# HMA domain nanobody: binding-site notes

The target is an HMA domain-containing protein from Actinomycetota, and the binder is a 122-residue nanobody (VHH). HMA domains are small folds best known for binding metal ions. Everything here, structures and binding outcomes alike, is computed rather than measured.

Target sequence: MADLVTTRFTTTGMHCGSCSMLIQMSLEDIEGVESVLADNATGLTEVVYDPDLTNPGAIVHEIVKVGYGAEVAD

Starting nanobody: QVQLQESGGGLVQAGGSLRLSCAAAGRTSDNDATGWFRQAPGKEREFVGTMNFRNSSTYYADSVKGRFIISRDNAKNTVYLQMNSLKPEDTAVYYCAAWVYDSAARSYDQYWGQGTQVTVSS

Modelled complex:
């Protein structure tokens, strides 16, 4: 049974609804990611995932790959 | 807790090379990935590259791809950033970050180093 982790990321450059949707779709394709909530109003992206399959570095990698900035939020 | 210390920064002429080190100490066994970031004066901190320790994959920002190489010495808990063909635009404080799994809290902790200055002169 998967034990899930939630991590919040500060995402820069996400200024509109289509920006947050692109991030959500890209992150939802990562093996081990259960859910994504990207909020362009706050610039925060919340990801729920299986730590045995992925990690924050891989998630940052994907956000940056689609053209945005990313760091793990406080 | 994990402590990170960058080293290897300095002044270099354009076209030159530097190798940065990120040494990790403390509870490093659950460190799943290390990333490199940089911040130039008056700019936001930007991603440079990352290495995923589980499968050794690397990824780089487009601005450094082909010039920067991340590698790791598993025996020393040290990650390197080899910077080649340096440009004045690479001038920044370089930081390493580590993402460390905390099994008791079932969460990841993010740790930052103090940064090392790289200055590329023309």
């Amino acid at each position: 049974m998967a034990d899930l982790v939630t991590t919040r990321f500060t995402t820069t450059g996400m200024h509109c609804g289509s920006c947050s949707m692109l991030i959500q779709m890209s992150l939802e394709d990562i093996e081990g990611v259960e859910s994504v909530l990207a909020d362009n109003a706050t610039g925060l992206t919340e990801v729920v995932y299986d730590p045995d399959l992925t990690n924050p570095g891989a998630i940052v990698h994907e956000i940056v790959k689609v053209g945005y900035g990313a760091e793990v939020a406080d | 807790q994990v402590q990170l210390q960058e080293s290897g920064g300095g002044l270099v002429q354009a076209g030159g090379s530097l190798r940065l080190s990120c040494a990790a100490a403390g509870r490093t066994s659950d460190n799943d990935a290390t990333g490199w970031f940089r911040q130039a004066p008056g700019k936001e901190r930007e991603f440079v590259g990352t290495m995923n320790f589980r499968n050794s994959s690397t990824y780089y920002a487009d601005s450094v791809k082909g010039r920067f190489i991340i590698s790791r010495d598993n025996a020393k808990n040290t990650v390197y950033l080899q910077m080649n063909s340096l440009k004045p635009e690479d001038t920044a404080v370089y930081y390493c970050a580590a993402w460390v799994y905390d099994s008791a809290a079932r969460s990841y902790d993010q740790y930052w180093g103090q940064g090392t200055q790289v200055t590329v002169s023309s």

Numbering runs sequentially along each chain, not by an antibody scheme.

## The site

The nanobody faces a mixed surface on the target. Val5, Tyr49, Pro51, Pro56 and Val72 offer hydrophobic or aromatic surface, while Asp3, Asp52 and Glu71 carry negative charge. In the starting design, CDR3 covers much of the first group through Trp99, Tyr101 and Tyr108, and Arg106 pairs with Asp3. CDR2 reaches Pro51 and Asp52 through Arg54, and His61 through Tyr59. From the framework, Phe47 meets Val60 and Val64, and Arg45 forms a salt bridge with Glu71.

Each variant below is built on the best design so far, called the baseline.

## Around Pro51 and Asn55

The first variant is D32N/Y101F, in CDR1 and CDR3. It is predicted to bind far more weakly than the starting design, which remains the baseline. Asp32 lies against the target's Asn55, and Tyr101 against Val5 and Pro51. The model finds no reliable pose for the variant, so the contacts don't explain the drop or separate a lost charge at 32 from a lost hydroxyl at 101.

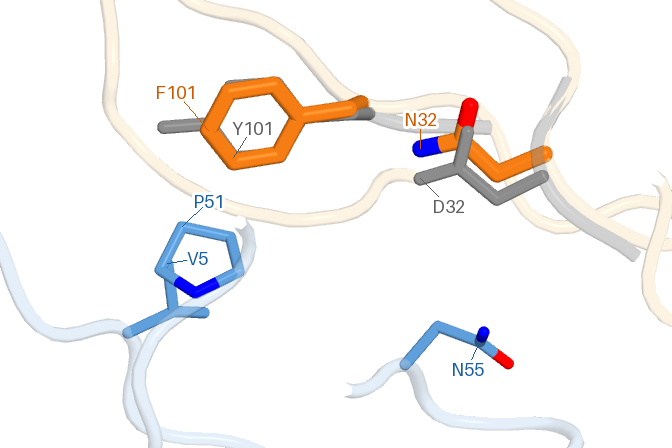
Close-up of Y101F and D32N near target residues Val5, Pro51 and Asn55, with the old side chains gray, the new ones orange and the target's residues blue. Each close-up shows one of several predicted models, with close polar atoms joined by dashes; some don't hold up in repeat predictions, and the text doesn't count them.

Next is N52W/R54I/R106M/Y108H, spread over CDR2 and CDR3. Predicted affinity is far lower, and the baseline stands. Asn52 only grazes Asn55, but Arg54 hydrogen-bonds to the backbone of Pro51 and Asp52, Arg106 pairs with Asp3, and Tyr108 rests on Tyr49, Asn55 and Pro56. No trustworthy pose emerges. A likely factor is that Ile54 and Met106 remove two positive charges facing target aspartates.

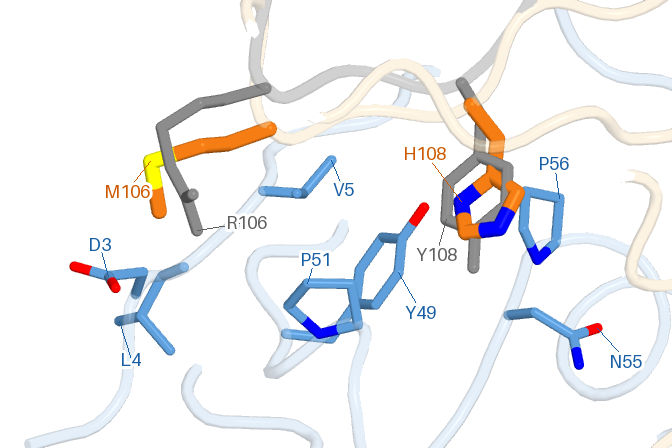
Close-up of Y108H and R106M, the variant laid onto the earlier design's pose, near target residues Asp3, Tyr49 and Pro56.

R54K/S107R changes one residue in CDR2 and one in CDR3. This variant is predicted to boost binding by a large margin, and both edits carry forward. Arg54 touches Asp52 and bonds to the backbone of Pro51 and Asp52; Lys54 keeps the bond to Pro51's backbone and forms a salt bridge with Asp52. Position 107 makes only slight contact with Val5 either way. The new charge pair is a plausible contributor, though the edits are not tested apart.

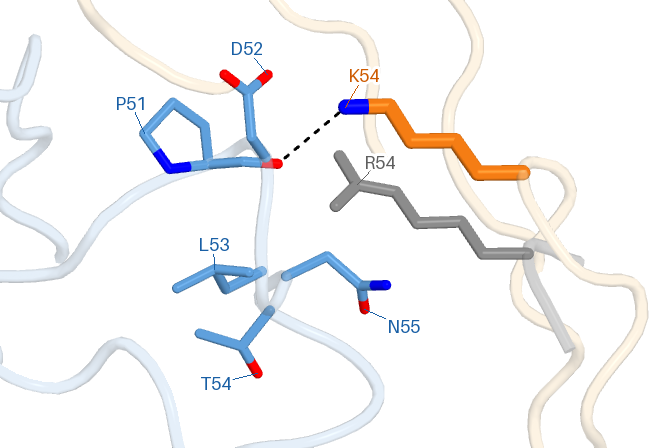
Close-up of R54K near target residues Pro51, Asp52 and Asn55.

## The CDR3 tip near Asp3 and Val5

T50Q/K54N/R106N/R107Q edits two CDR2 and two CDR3 positions. The combination is computed to be strongly unfavorable, so none of it is kept. In the baseline, Thr50 sits against Gly57, Lys54 pairs with Asp52, Arg106 pairs with Asp3, and Arg107 brushes Val5. The variant's pose is too uncertain to read. Replacing positive side chains with neutral ones opposite Asp3 and Asp52 probably hurts.

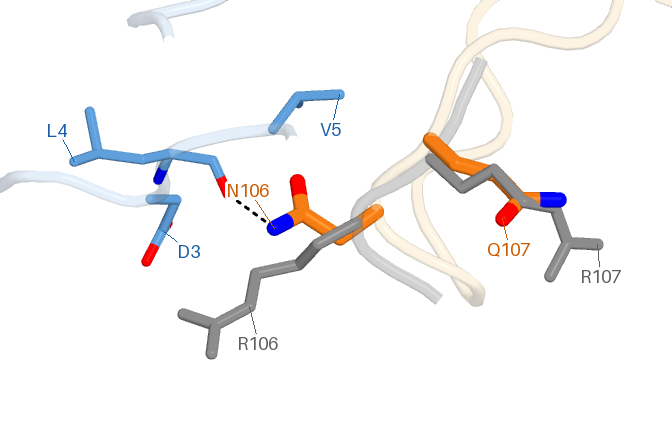
Close-up of R106N and R107Q near target residues Asp3, Leu4 and Val5.

Y101F/R106S stays within CDR3. It is predicted to bind more weakly, and the baseline is unchanged. Phe101 still covers Val5 and Pro51, as Tyr101 does. Ser106, short and uncharged, gives up the salt bridge with Asp3 and makes only light contact with Val5. That lost charge pair may account for part of the decline.

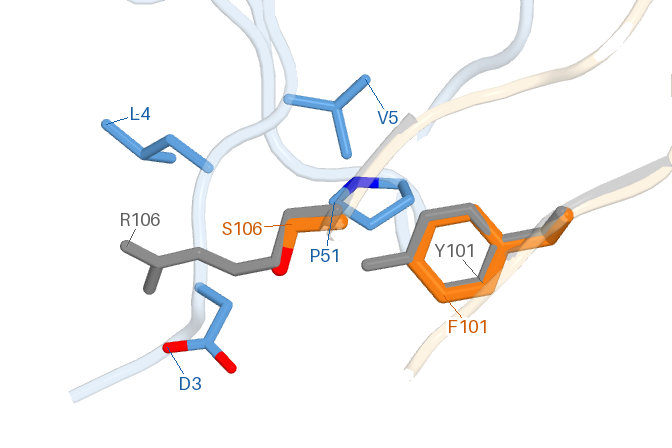
Close-up of Y101F and R106S near target residues Asp3, Val5 and Pro51.

With Y101M/Y108P, both CDR3 tyrosines are replaced. Predicted affinity falls sharply, and the baseline holds. Tyr101 covers Val5 and Pro51; Tyr108 lies against Tyr49, Pro51 and Pro56. The modelled complex is not dependable enough to show what replaces them. Proline has no aromatic ring to offer at 108, which may matter among these target residues.

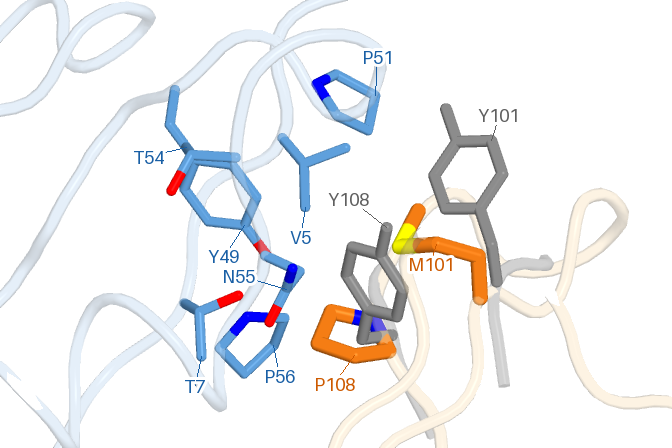
Close-up of Y108P and Y101M near target residues Val5, Tyr49, Pro51 and Pro56.

## From His61 across to Val72

Y59R/R107L/Y108I/Q110V runs from CDR2 through CDR3. It is predicted to diminish binding greatly, and no edit is adopted. Tyr59 rests on His61, Arg107 skims Val5, and Tyr108 covers Tyr49, Pro51 and Pro56, while Gln110 touches Val72 and hydrogen-bonds to its backbone. The prediction settles on no clear pose. Val110 has no side-chain group to make that hydrogen bond, a probable cost among several changes.

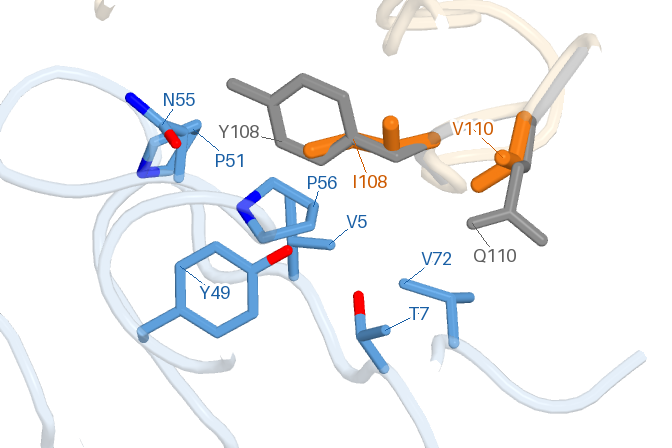
Close-up of Y108I and Q110V, the variant laid onto the earlier design's pose, near target residues Tyr49, Pro51, Pro56 and Val72.

Y101P/R107S returns to the CDR3 tip. The pair is predicted to bind more tightly than the baseline, and both edits are carried forward. Pro101 loses Tyr101's steady contact with Val5 and Pro51, while Ser107 makes light contact with Val5 and Thr6. Elsewhere, Arg106 gains a backbone-to-backbone hydrogen bond with Thr6, and Tyr108 now also reaches Val5. These gains may compensate for the lost tyrosine.

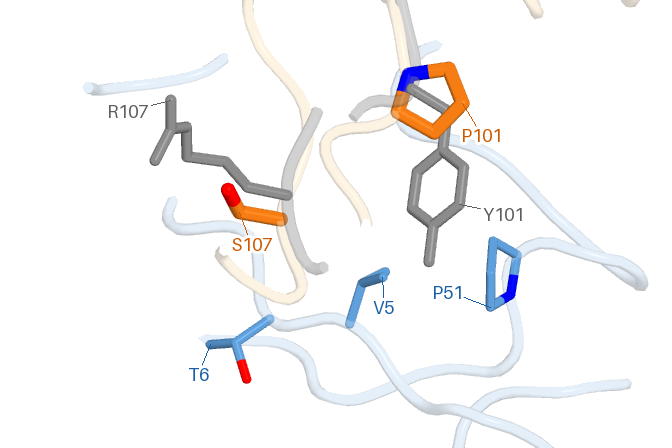
Close-up of Y101P and R107S near target residues Val5, Thr6 and Pro51.

D32I/S107W pairs a CDR1 edit with one in CDR3. Computed binding is much weaker, leaving the baseline in place. Asp32 now touches Pro51 only faintly, and Ser107 makes slight contact with Val5 and Thr6. The variant yields no pose worth interpreting. Tryptophan is far bulkier than serine and may fit poorly here, but the Ile32 edit cannot be ruled out as the cause.

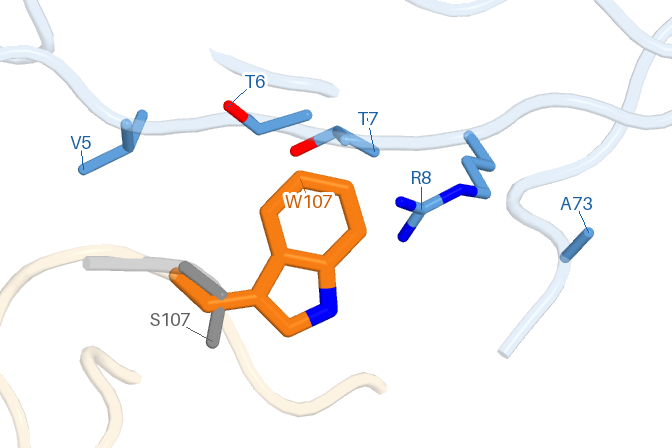
Close-up of S107W, the variant laid onto the earlier design's pose, near target residues Val5, Thr6 and Thr7.

## Asp52 and the neighboring tyrosine contacts

K54R/Y108F makes two conservative edits, in CDR2 and CDR3. Even so, the variant is predicted to bind far more weakly, and neither edit is retained. Arg54 keeps the hydrogen bond to Pro51's backbone and the salt bridge with Asp52. Phe108 still covers Val5, Tyr49, Pro51 and Pro56. The contacts therefore do not explain the loss; the missing tyrosine hydroxyl is one possibility.

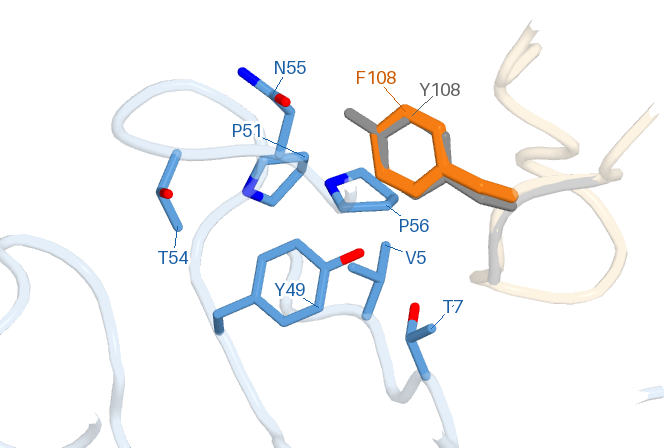
Close-up of Y108F near target residues Val5, Tyr49, Pro51 and Pro56.

D32L/N52A/Y59H/Q110M touches all three CDRs. It is computed to be highly unfavorable, and the baseline remains. Asp32 and Asn52 contribute only slight contacts, with Pro51 and Asn55. Tyr59 lies on His61, and Gln110 bonds to Val72's backbone. What becomes of these contacts is unclear, as the pose is unreliable. Methionine is a poor substitute for glutamine's hydrogen bonding, which may be part of the problem.

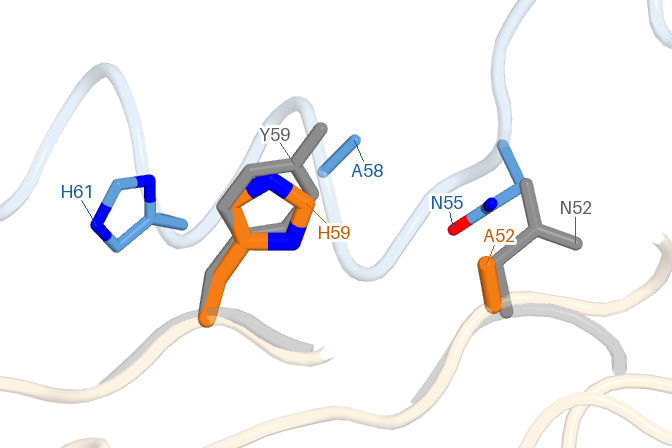
Close-up of Y59H and N52A, the variant laid onto the earlier design's pose, near target residues Asn55, Ala58 and His61.

N31R/N52G/K54R/P101Y combines edits in all three CDRs. Predicted affinity is higher, and all four become part of the baseline. Asn31 has no steady contact, whereas Arg31 lies along Pro51 and forms a salt bridge with Asp52. Arg54 keeps its own salt bridge with Asp52 but drops the bond to Pro51's backbone. Tyr101 again covers Val5 and Pro51, Gly52 still only grazes Asn55, and Tyr59 adds Ala58. The backbone bond between Arg106 and Thr6 is lost. A second positive side chain at Asp52 is a reasonable explanation, but the edits share the credit.

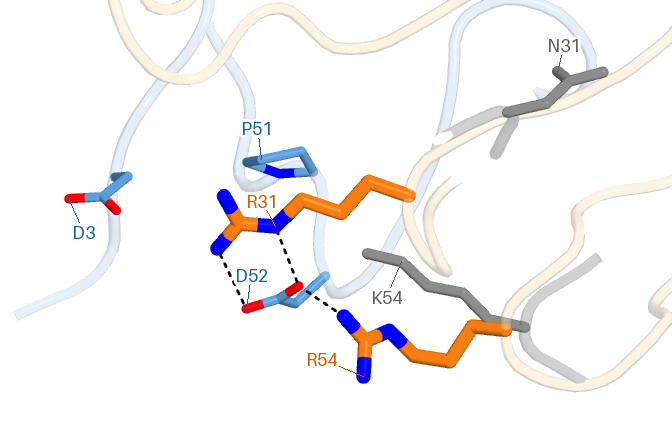
Close-up of K54R and N31R near target residues Asp3, Pro51 and Asp52.

## CDR2 and CDR3 across the site

Y59F/Y101R/Y108R/Q110F replaces three tyrosines and a glutamine. The set is predicted to weaken binding severely, and the baseline does not change. Tyr59 covers Ala58 and His61, Tyr101 and Tyr108 cover the Val5 and Pro51 area, and Gln110 hydrogen-bonds to both Val72's backbone and Asp74. No firm pose is available for comparison. Phe110 cannot make those side-chain hydrogen bonds, one likely loss among several.

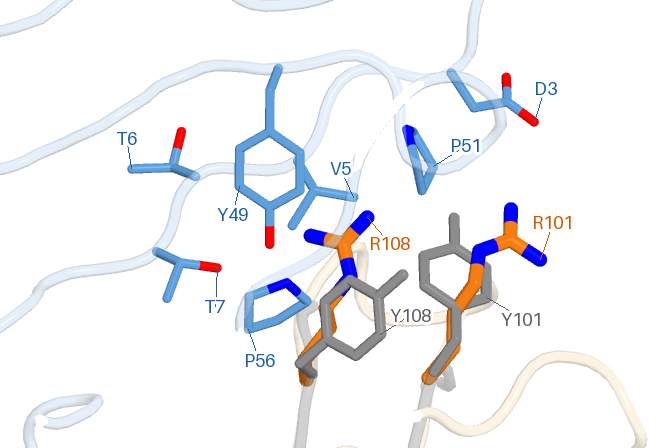
Close-up of Y108R and Y101R, the variant laid onto the earlier design's pose, near target residues Val5, Tyr49, Pro51 and Pro56.

T50I/R54Y confines its edits to CDR2. Binding is predicted to be far weaker, so the baseline keeps Thr50 and Arg54. Thr50 sits against Gly57, and Arg54 forms a salt bridge with Asp52. The variant's own contacts cannot be judged with confidence. Tyrosine is uncharged and cannot replace that salt bridge, though Ile50 may also contribute.

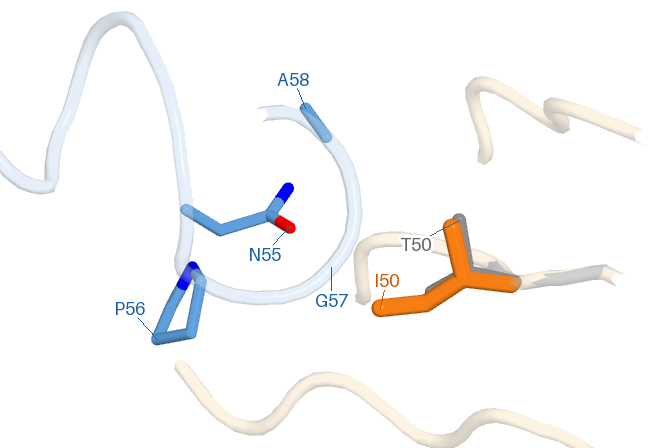
Close-up of T50I, the variant laid onto the earlier design's pose, near target residues Asn55, Pro56 and Gly57.

A33S/G52F/Y101D/Y108R again spans the three CDRs. It is computed to be much less favorable than the baseline, which stays. Here the pose shifts. Ser33 hydrogen-bonds to Asn55, and Phe52 covers the stretch from Asp52 to Asn55. But Asp101 has no steady contact, Arg108 keeps only Pro51, and the framework's Arg45 loses its salt bridge with Glu71. The new CDR2 contacts apparently do not make up for these losses.

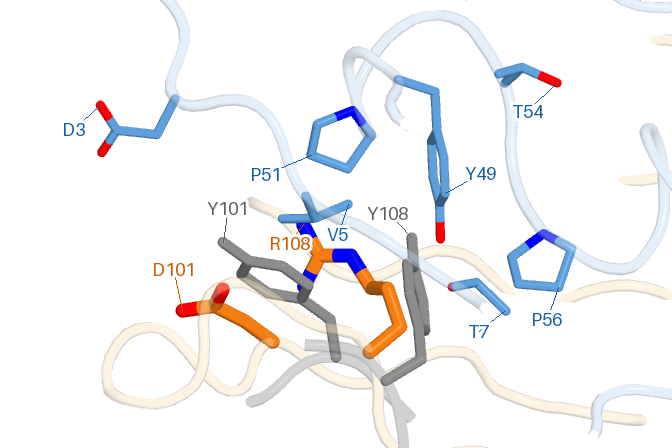
Close-up of Y108R and Y101D near target residues Val5, Tyr49, Pro51 and Pro56.

R31W/G52S/Y101S/Y108N follows the same broad path. Predicted affinity is far lower, and nothing is carried forward. Trp31 and Ser101 hold no steady contact, and Ser52 merely grazes Asn55. Asn108 hydrogen-bonds to Thr7 and Tyr49 but loses the broad tyrosine contact. Arg54 and Arg106 gain backbone-directed bonds, to Pro51 and Thr6, while Trp112 leaves Glu71. Small polar side chains probably cover this surface less well than tyrosines.

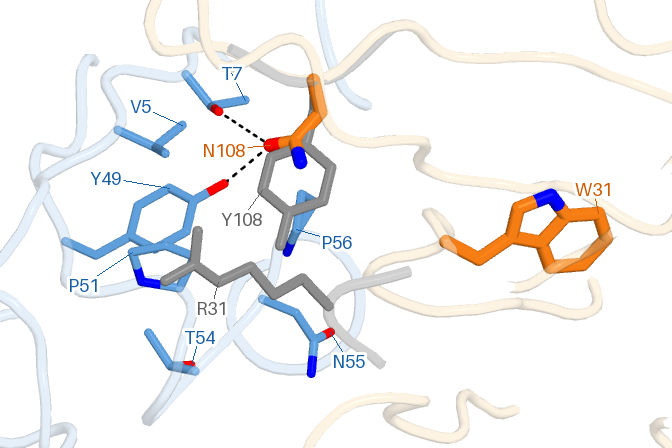
Close-up of Y108N and R31W near target residues Thr7, Tyr49, Pro51 and Pro56.

R31S/R106Y/S107D/Y108W edits CDR1 and the CDR3 tip. The variant is predicted to bind far more weakly, and the baseline persists. Arg31 pairs with Asp52, Arg106 and Ser107 make only light contacts around Val5, and Tyr108 covers Val5, Tyr49, Pro51 and Pro56. The model offers no solid pose. Losing two arginines and adding an aspartate is likely unhelpful near the target's Asp3 and Asp52.

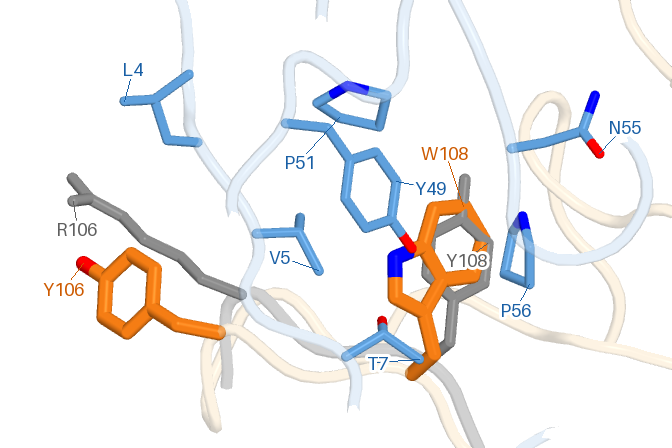
Close-up of Y108W and R106Y, the variant laid onto the earlier design's pose, near target residues Val5, Tyr49, Pro51 and Pro56.

Y59W/Y108H exchanges one aromatic residue in CDR2 and one in CDR3. It is predicted to bind more weakly, and neither edit is kept. Trp59 still covers Ala58 and His61. His108 hydrogen-bonds to Tyr49 and, through its backbone, to Thr7, but no longer covers Val5 or Pro51. Arg106 regains its backbone bond with Thr6, while Phe37 leaves Glu71. The smaller contact area at 108 may outweigh the added hydrogen bonds.

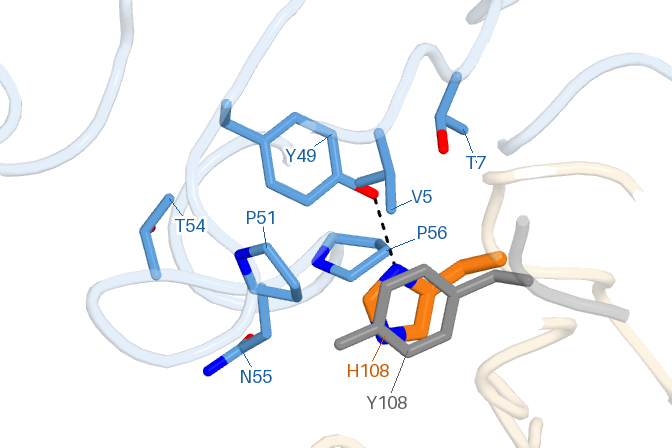
Close-up of Y108H near target residues Val5, Thr7, Tyr49, Pro51 and Pro56.

## The final design

The best design overall is the N31R/N52G/K54R/P101Y variant. Because positions 54, 101 and 107 have returned to their original residues, it differs from the start only by N31R/N52G. Together, those two edits are predicted to boost binding greatly.

Final nanobody: QVQLQESGGGLVQAGGSLRLSCAAAGRTSDRDATGWFRQAPGKEREFVGTMGFRNSSTYYADSVKGRFIISRDNAKNTVYLQMNSLKPEDTAVYYCAAWVYDSAARSYDQYWGQGTQVTVSS

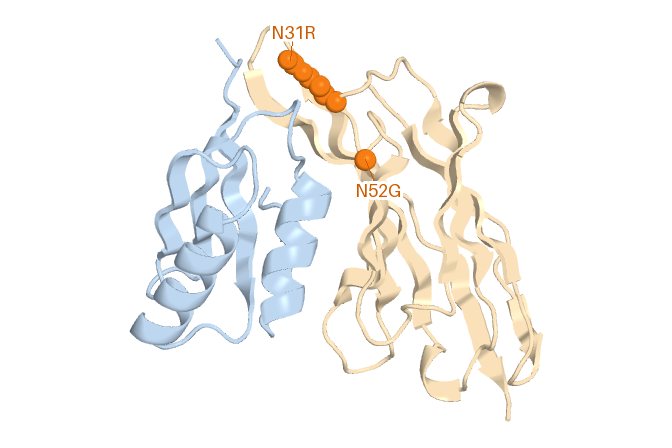
The whole final complex, with the target pale blue, the binder pale orange, and the side chains that differ from the start shown as orange spheres.

## What this target wants from a binder

The predictions favor positive charge facing Asp52. Arg31 and Arg54 both pair with it in the final design, and Lys54 also appears in improved designs. The choice between lysine and arginine at 54 remains unsettled. Neutral replacements at 31 or 54 appear only in weaker variants, always alongside other edits.

They also favor tyrosine at 108, against Val5, Tyr49, Pro51 and Pro56. Every replacement tried there accompanies a predicted loss, even phenylalanine with its contacts intact, though never as a lone edit. Tyr101 adds cover over Val5 and Pro51 but is less strictly required, since proline appears in one improved design.

Tyr59 against Ala58 and His61, Thr50 against Gly57, and Gln110 bonding to Val72 and Asp74 are best left alone on present evidence, which comes only from combined edits. Position 52 is predicted to accept glycine; larger side chains there appear in weaker variants. Position 107 makes little contact, and both serine and arginine occur in improved designs.

What to avoid, on these predictions, is removing positive charge near Asp52, adding negative charge at the CDR3 tip, or trading Tyr108 for a small or charged side chain. Arg106 is a softer case: its replacements all accompany losses, yet the final design makes only light contact there, without the salt bridge to Asp3.